# Designing a minibinder against a Halomonas S24 family peptidase

The target, an S24 family peptidase from Halomonas: MAPAPQLQGMCPEISWVQAGQWAEVCHVELDPESVNWYPRPPSASEQTFVLRVVGESMIPEYSPGTLIYVDPEKSAETGKDVIAVMTDTGEATFKRFIEEPGAGKMLKALNPAWKDPYLPINGNCRVIGVVVADMRMR

The starting design, a 65-residue minibinder: MSALRRAVLEAVAILFEYGASPAARRAVRRVVRRRLGDDGDFDVRLREFPDGRYSVEFRLRFRPR

In silico complex, binder last:
Amino acid sequence: MAPAPQLQGMCPEISWVQAGQWAEVCHVELDPESVNWYPRPPSASEQTFVLRVVGESMIPEYSPGTLIYVDPEKSAETGKDVIAVMTDTGEATFKRFIEEPGAGKMLKALNPAWKDPYLPINGNCRVIGVVVADMRMR
Amino acid sequence: MSALRRAVLEAVAILFEYGASPAARRAVRRVVRRRLGDDGDFDVRLREFPDGRYSVEFRLRFRPR
Repeated sequence: MAPAPQLQGMCPEISWVQAGQWAEVCHVELDPESVNWYPRPPSASEQTFVLRVVGESMIPEYSPGTLIYVDPEKSAETGKDVIAVMTDTGEATFKRFIEEPGAGKMLKALNPAWKDPYLPINGNCRVIGVVVADMRMR
Repeated sequence: MSALRRAVLEAVAILFEYGASPAARRAVRRVVRRRLGDDGDFDVRLREFPDGRYSVEFRLRFRPR
């Protein structure tokens, strides 16, 4: 008899404000009955959480309303999409991580119409997690 | 929670565990029928990227009469 499958966990949808809190304490308080829960993707850590995309900085790849799974235990690599928290404001932002030899680390907005698409990383923000899945209703 | 939400969550769990195989699609259709009845159907696409990332798209379809 094959062993029972491992219990697949659920990931809570949190707010962007709560994502900023994640950066400080690696925890947010949740009311389990009021939070939307989503099945955890394969290989995603137990700390994975869900955000609902707002704004247009990451179109066309991620339109507003798209759900993104963010795994705080994954390391940023060039081409991965990440959540970073601005050191001065505590606000969470969603961008593509880029590291170029000689140019250093940057965050990039994917929207080709974005006015200032690149933000160098130099102590001004902290990457808190990597997007490992997305989900949308069309 | 609504029947649609329950169907979506169960379908996502199936797709994350088994991929977008024909068997997984059959299991998703059974969930849709059980939760939404024979009047509902939805299309689901799961994409796994080379770097291990997943993308899931759902579209609810009404059967034409």

All structures and binding outcomes here are computed predictions, and none comes from an experiment.

## Trial 1: F16L

The binder substitution F16L sharply decreases predicted affinity relative to the parent sequence, the best design so far. F16, on the first helix, rests against target P39, R40, P41, P42 and Y69. With leucine, no reliable complex is modelled. Proline rings stack well on aromatic faces, so this site probably needs the shape of phenylalanine as well as its hydrophobicity.

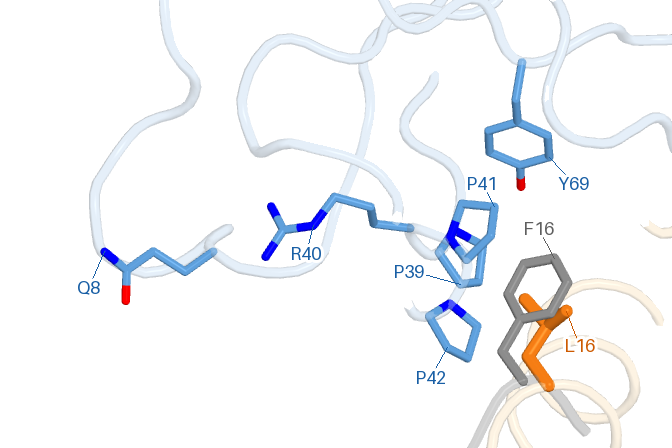
F16L beside target P39, R40, P41, P42 and Y69, with the old side chain gray, the new one orange and target residues blue. The close-ups each come from a single predicted structure, whose polar contacts are dashed; the discussion ignores those that don't recur across predictions.

## Trial 2: A13G/E57R

A13G/E57R is computed to be strongly unfavorable. In the helix, glycine gives up most of the contact A13 makes with target P39. On the binder's second strand, E57 forms a salt bridge with target R138. Arginine instead reaches target D134 and the E61 backbone, but brings positive charge close to R136. Either substitution could be responsible.

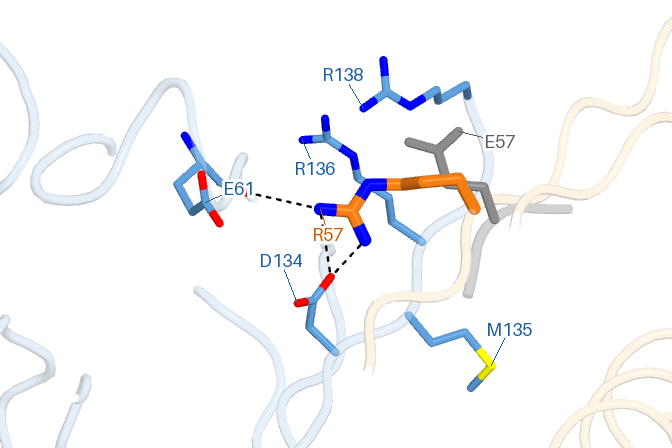
E57R with target E61, D134, R136 and R138.

## Trial 3: F16M

With F16M, predicted affinity decreases steeply. As with leucine, no dependable pose emerges. Methionine is nonpolar and flexible, but presumably cannot supply the flat surface that F16 presents to the target's prolines and Y69.

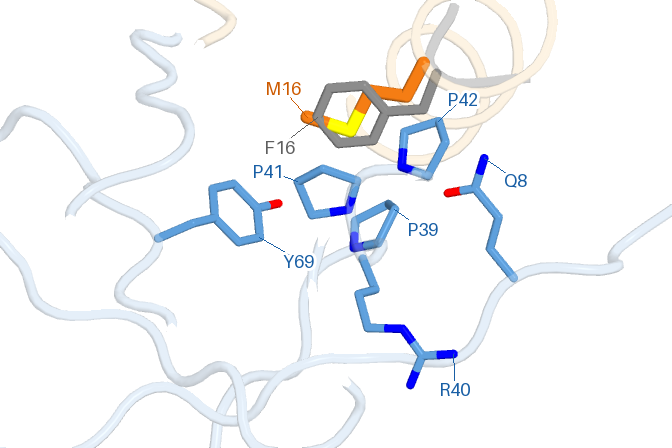
F16M near target P39, R40, P41, P42 and Y69.

## Trial 4: A13N

A13N decreases predicted affinity. Asparagine still touches target P39, as alanine does, so the contacts offer no clear explanation. A polar amide may suit the proline less well than a methyl group, and asparagine is also a poorer helix former.

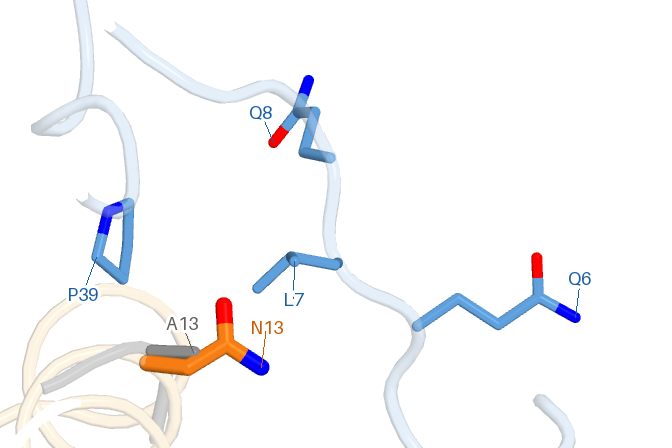
A13N near target Q6, L7, Q8 and P39.

## Trial 5: S55Y

The computed effect of S55Y is highly unfavorable. S55, on the second strand, hydrogen-bonds to target D134, whereas the tyrosine variant yields no trustworthy complex. Tyrosine also carries a hydroxyl, but probably holds it too far from the backbone to do the same job.

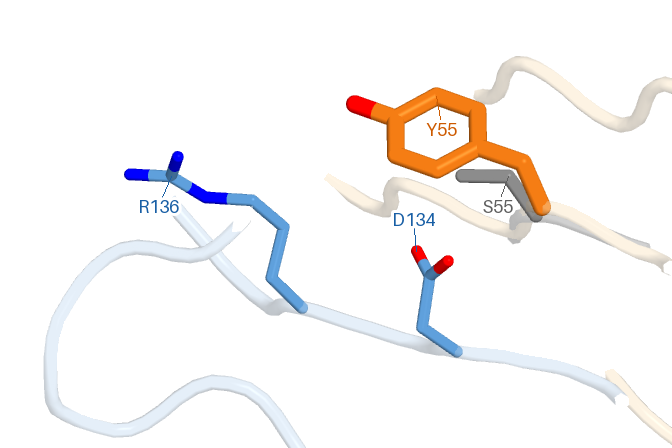
S55Y beside target D134 and R136.

## Trial 6: F58L/R59D

F58L/R59D increases predicted affinity and becomes the parent sequence. Like phenylalanine, L58 lies against target M135 and M137 and makes backbone hydrogen bonds with R136 and R138. Binder position 59 only grazes target R138 before and after. Leucine may fit the methionines better, or aspartate may suit the nearby positive charge, but the trial cannot separate these effects.

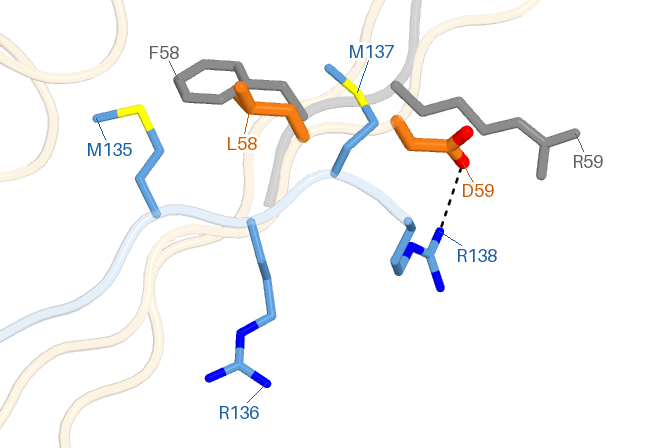
F58L/R59D alongside target M135, R136, M137 and R138.

## Trial 7: R5M

R5M is computed to be favorable and is carried forward. Early in the helix, R5 touches target N36 and hydrogen-bonds to the W37 backbone. M5 instead meets target M137. Extending the nonpolar packing around that methionine may be worth more than an exposed hydrogen bond, for which water competes.

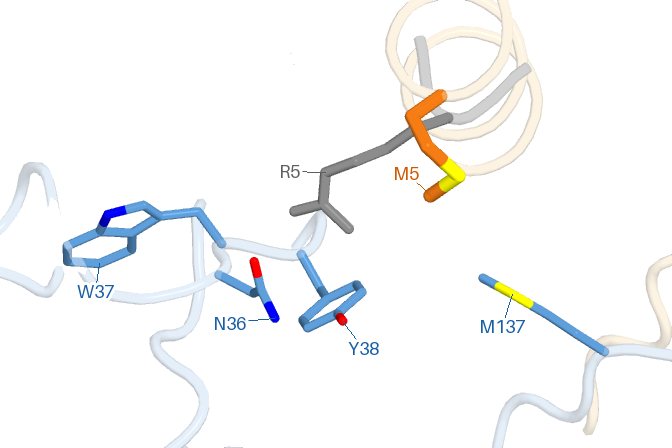
R5M among target N36, W37, Y38 and M137.

## Trial 8: R53Q/L60I

Predicted affinity decreases with R53Q/L60I. On the second strand, Q53 retains contact with target V132 but exchanges the D134 salt bridge for hydrogen bonds to Y62 and D134. In the loop after the strand, I60 touches target M137 as leucine does. Binder D51 also gains a backbone-mediated hydrogen bond with target K80. Losing the charge pair is a plausible cause, although neither substitution is tested alone.

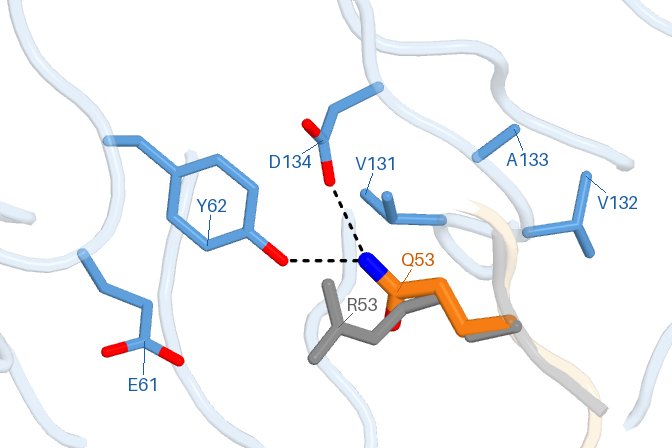
R53Q near target E61, Y62, V132 and D134.

## Trial 9: V56W

V56W brings a large decrease in predicted affinity. Tryptophan preserves valine's backbone hydrogen bonds with target D134 and R136 and its contact with M135, but the surroundings shift. Binder L58 leaves target M135 and M137, and binder L9 leaves P39. Binder V8 now reaches target M137, while binder R53 approaches the like-charged R96. The bulky indole appears to pry the neighboring packing apart.

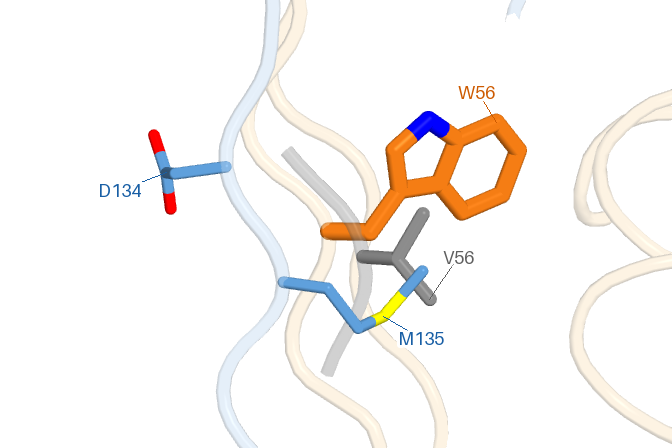
V56W beside target D134 and M135.

## Trial 10: S55T

S55T leaves predicted affinity essentially unchanged and is not adopted. Threonine keeps serine's hydrogen bond to target D134 and adds packing against D134 and R136. The extra methyl group seems to fit without offering a clear benefit.

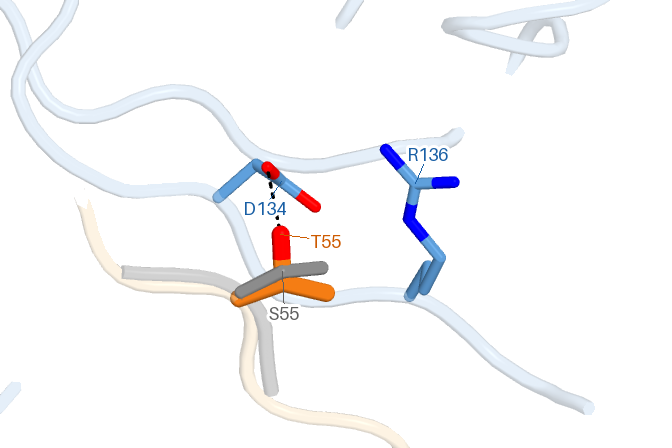
S55T with target D134 and R136.

## Trial 11: F16Y

F16Y is computed to be very unfavorable. The ring still rests on target P39, R40, P41 and P42, but contact with Y69 disappears. The added hydroxyl may be hard to fit or satisfy here. Together with the leucine and methionine variants, this suggests a site closely matched to an unsubstituted phenyl ring.

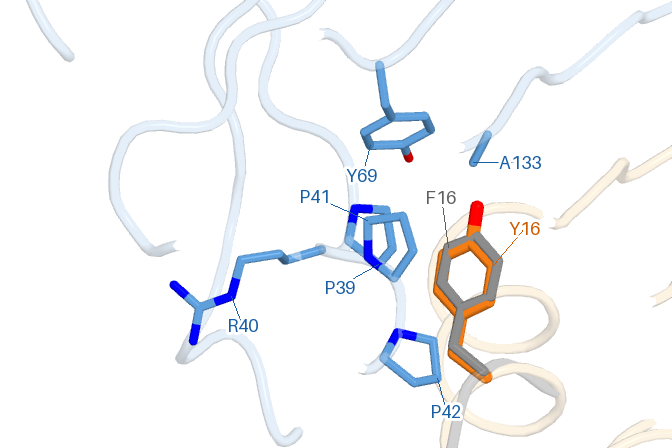
F16Y among target P39, R40, P41, P42 and Y69.

## Trial 12: S55H

Predicted affinity increases with S55H, which joins the parent sequence. Histidine maintains the hydrogen bond to target D134 and also packs against that residue. Binder Y54 regains contact with target A133, and binder L60 forms a backbone hydrogen bond with target R138. Shorter than tyrosine, histidine may keep its donor within reach of D134 while helping the strand settle.

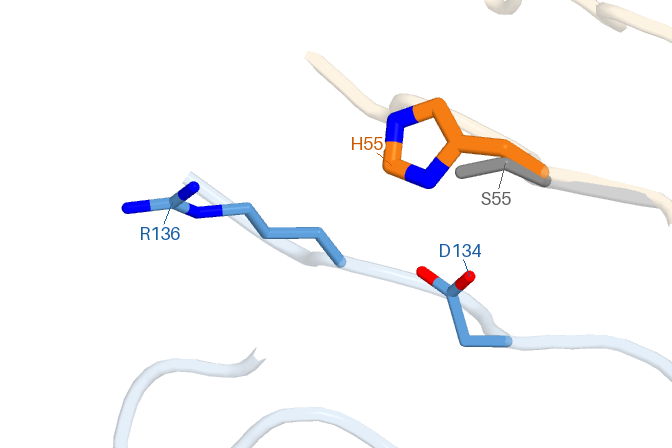
S55H next to target D134 and R136.

## Trial 13: L4R/E57D

L4R/E57D decreases predicted affinity substantially. L4, in the helix, has no lasting target contact, and arginine there only brushes target R138. D57 keeps the R138 salt bridge but loses packing on R136. Binder R53 switches from target D134 to D81, L9 leaves target P39 and L58 leaves target M135, while binder V8 gains contact with M137. The interface appears to shift, but this trial alone cannot assign the cause.

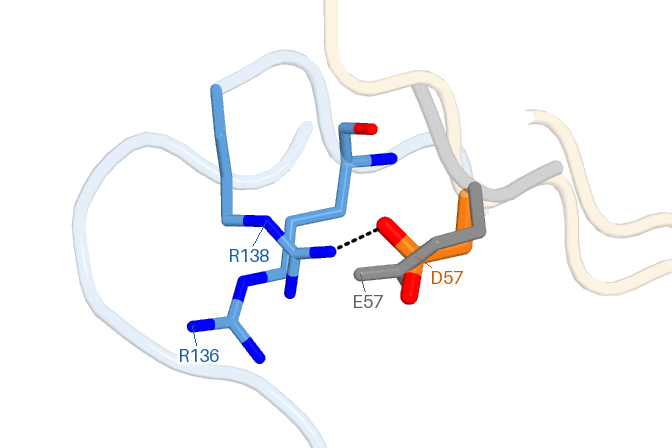
E57D, from L4R/E57D, with target R136 and R138.

## Trial 14: E57D

On its own, E57D is computed to be about neutral, so E57 stays. The shorter acid gives up packing on target R136 but forms salt bridges with both R136 and R138. The preceding loss therefore probably stems from L4R, alone or in combination, perhaps because it adds positive charge near these arginines.

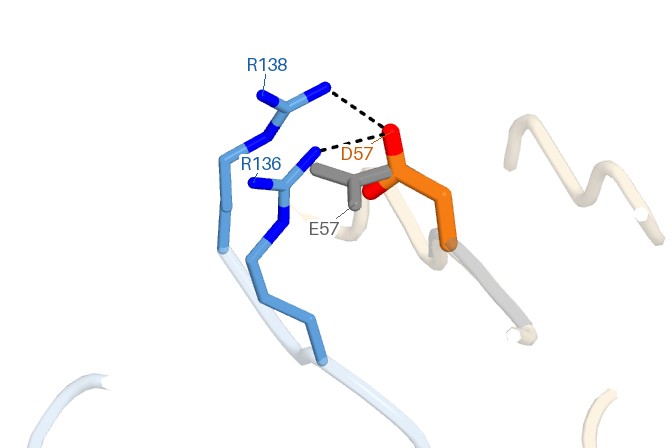
E57D beside target R136 and R138.

## Trial 15: D51E

D51E is unfavorable for predicted binding. In the loop before the second strand, both acids make only marginal contact with target K80, so the contacts do not explain the decrease. Aspartate often stabilizes tight turns, which may matter here.

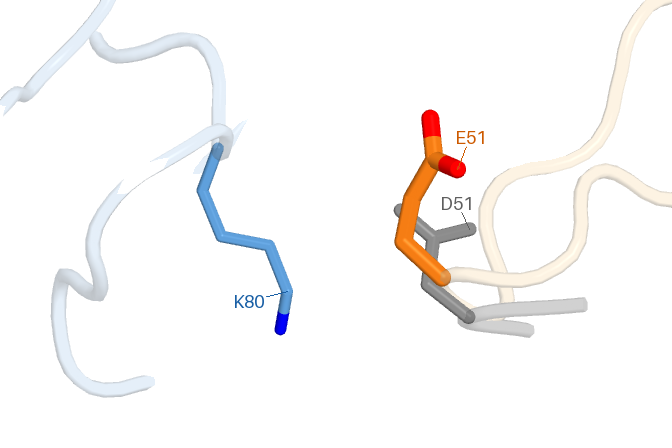
D51E near target K80.

## Trial 16: F62R

F62R decreases predicted affinity. Neither side chain makes sustained target contact from this position in the binder's final loop. However, binder L60 loses its backbone hydrogen bond with target R138, even as binder E57 gains a salt bridge to R136. The effect is probably indirect, through the way the end of the strand is held.

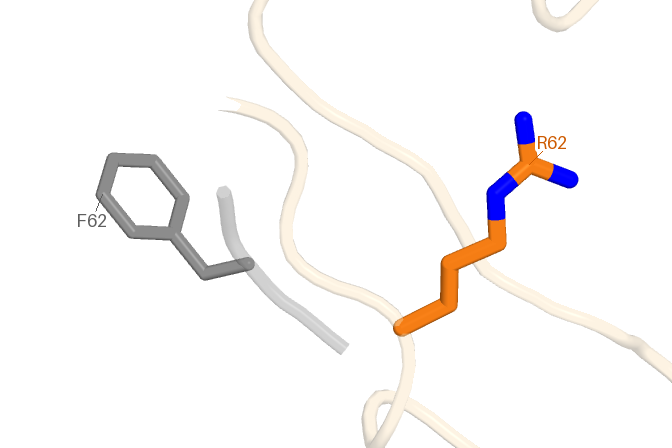
F62R, with the old binder laid onto the new pose and no target residue close enough to draw.

## Trial 17: R53W

With R53W, predicted affinity decreases drastically. In the parent sequence, R53 forms salt bridges with target E61 and D134, hydrogen-bonds to Y62 and lies against V132. The tryptophan variant has no credible modelled pose. A rigid, neutral indole is probably a poor replacement for a flexible cation at this acidic site.

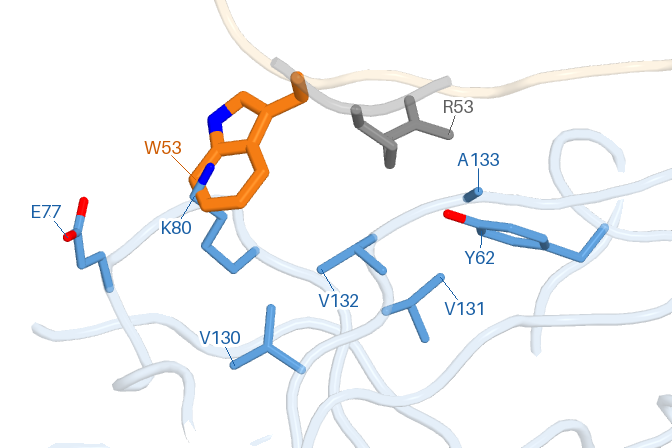
R53W, laid onto the earlier design's pose, near target Y62, K80, V131, V132 and A133.

## Trial 18: L9N

Predicted affinity holds roughly steady with L9N, and leucine is retained. In the helix, L9 contacts target Y38 and P39. Asparagine keeps the P39 contact and hydrogen-bonds to the backbone of target W37, which may offset the lost packing on Y38.

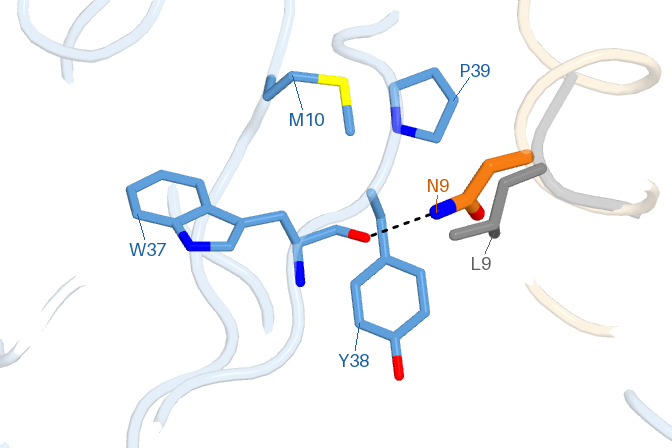
L9N near target M10, W37, Y38 and P39.

## Trial 19: E57D/L60V

E57D/L60V is computed to be markedly unfavorable. D57 retains the salt bridge to target R138, while binder H55 takes over contact with R136 and hydrogen-bonds to it. V60 only skims target R138, losing the backbone hydrogen bond made by L60. Since E57D alone is neutral, L60V or the combination is implicated, possibly through loosening of the strand's end.

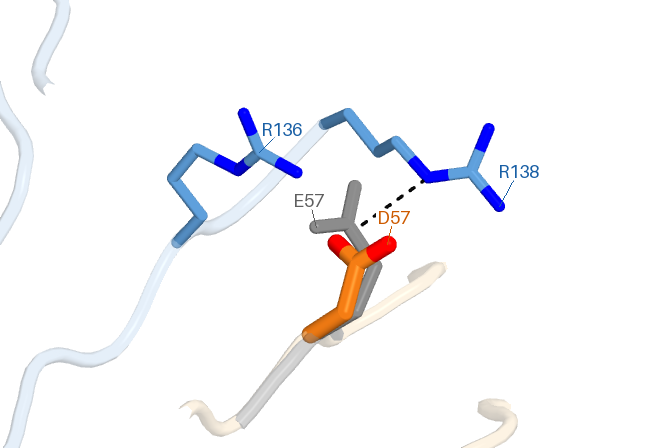
E57D, from E57D/L60V, near target R136 and R138.

## The final design

The best design overall carries R5M/S55H/F58L/R59D and has much higher predicted affinity than the starting design, with a confidently modelled interface.

Final sequence: MSALMRAVLEAVAILFEYGASPAARRAVRRVVRRRLGDDGDFDVRLREFPDGRYHVELDLRFRPR

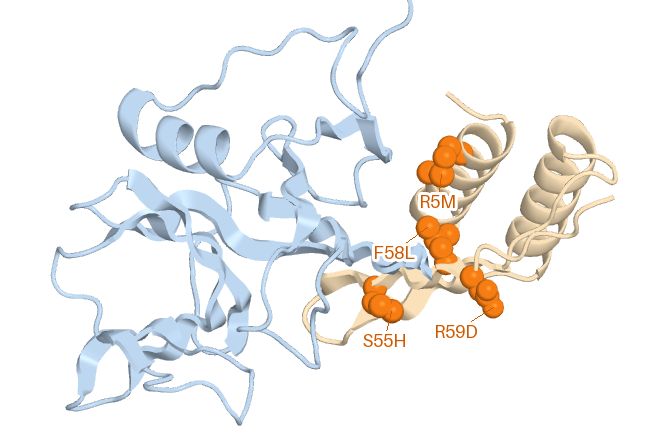
The final complex, with the target pale blue, the binder pale orange and side chains that differ from the start shown as orange spheres.

## What this target wants from a binder

The predictions favor a binder strand that pairs with the target backbone from V132 to R138, using Y54, V56, L58 and L60. Along it, they favor arginine at 53 for target E61 and D134, a compact hydrogen-bonding residue at 55, preferably histidine, and an acid at 57 for target R138. Compact valine at 56 and leucine at 58 suit the target's methionines, although L58 is supported only together with D59.

On the helix, the predictions strongly favor phenylalanine at 16 against the target's proline-rich segment and Y69. Small, nonpolar V12 and A13 cover target P39, methionine is preferred to arginine at 5, and position 9 accepts leucine or asparagine.

The models disfavor leucine, methionine or tyrosine at 16, asparagine at 13, tryptophan at 53 or 56, and tyrosine at 55. Adding positive charge near target R136 and R138 also looks risky, though that evidence comes from paired substitutions. Finally, the predictions favor keeping the binder's loop residues D51, L60 and F62, since even positions with little direct contact can influence computed binding.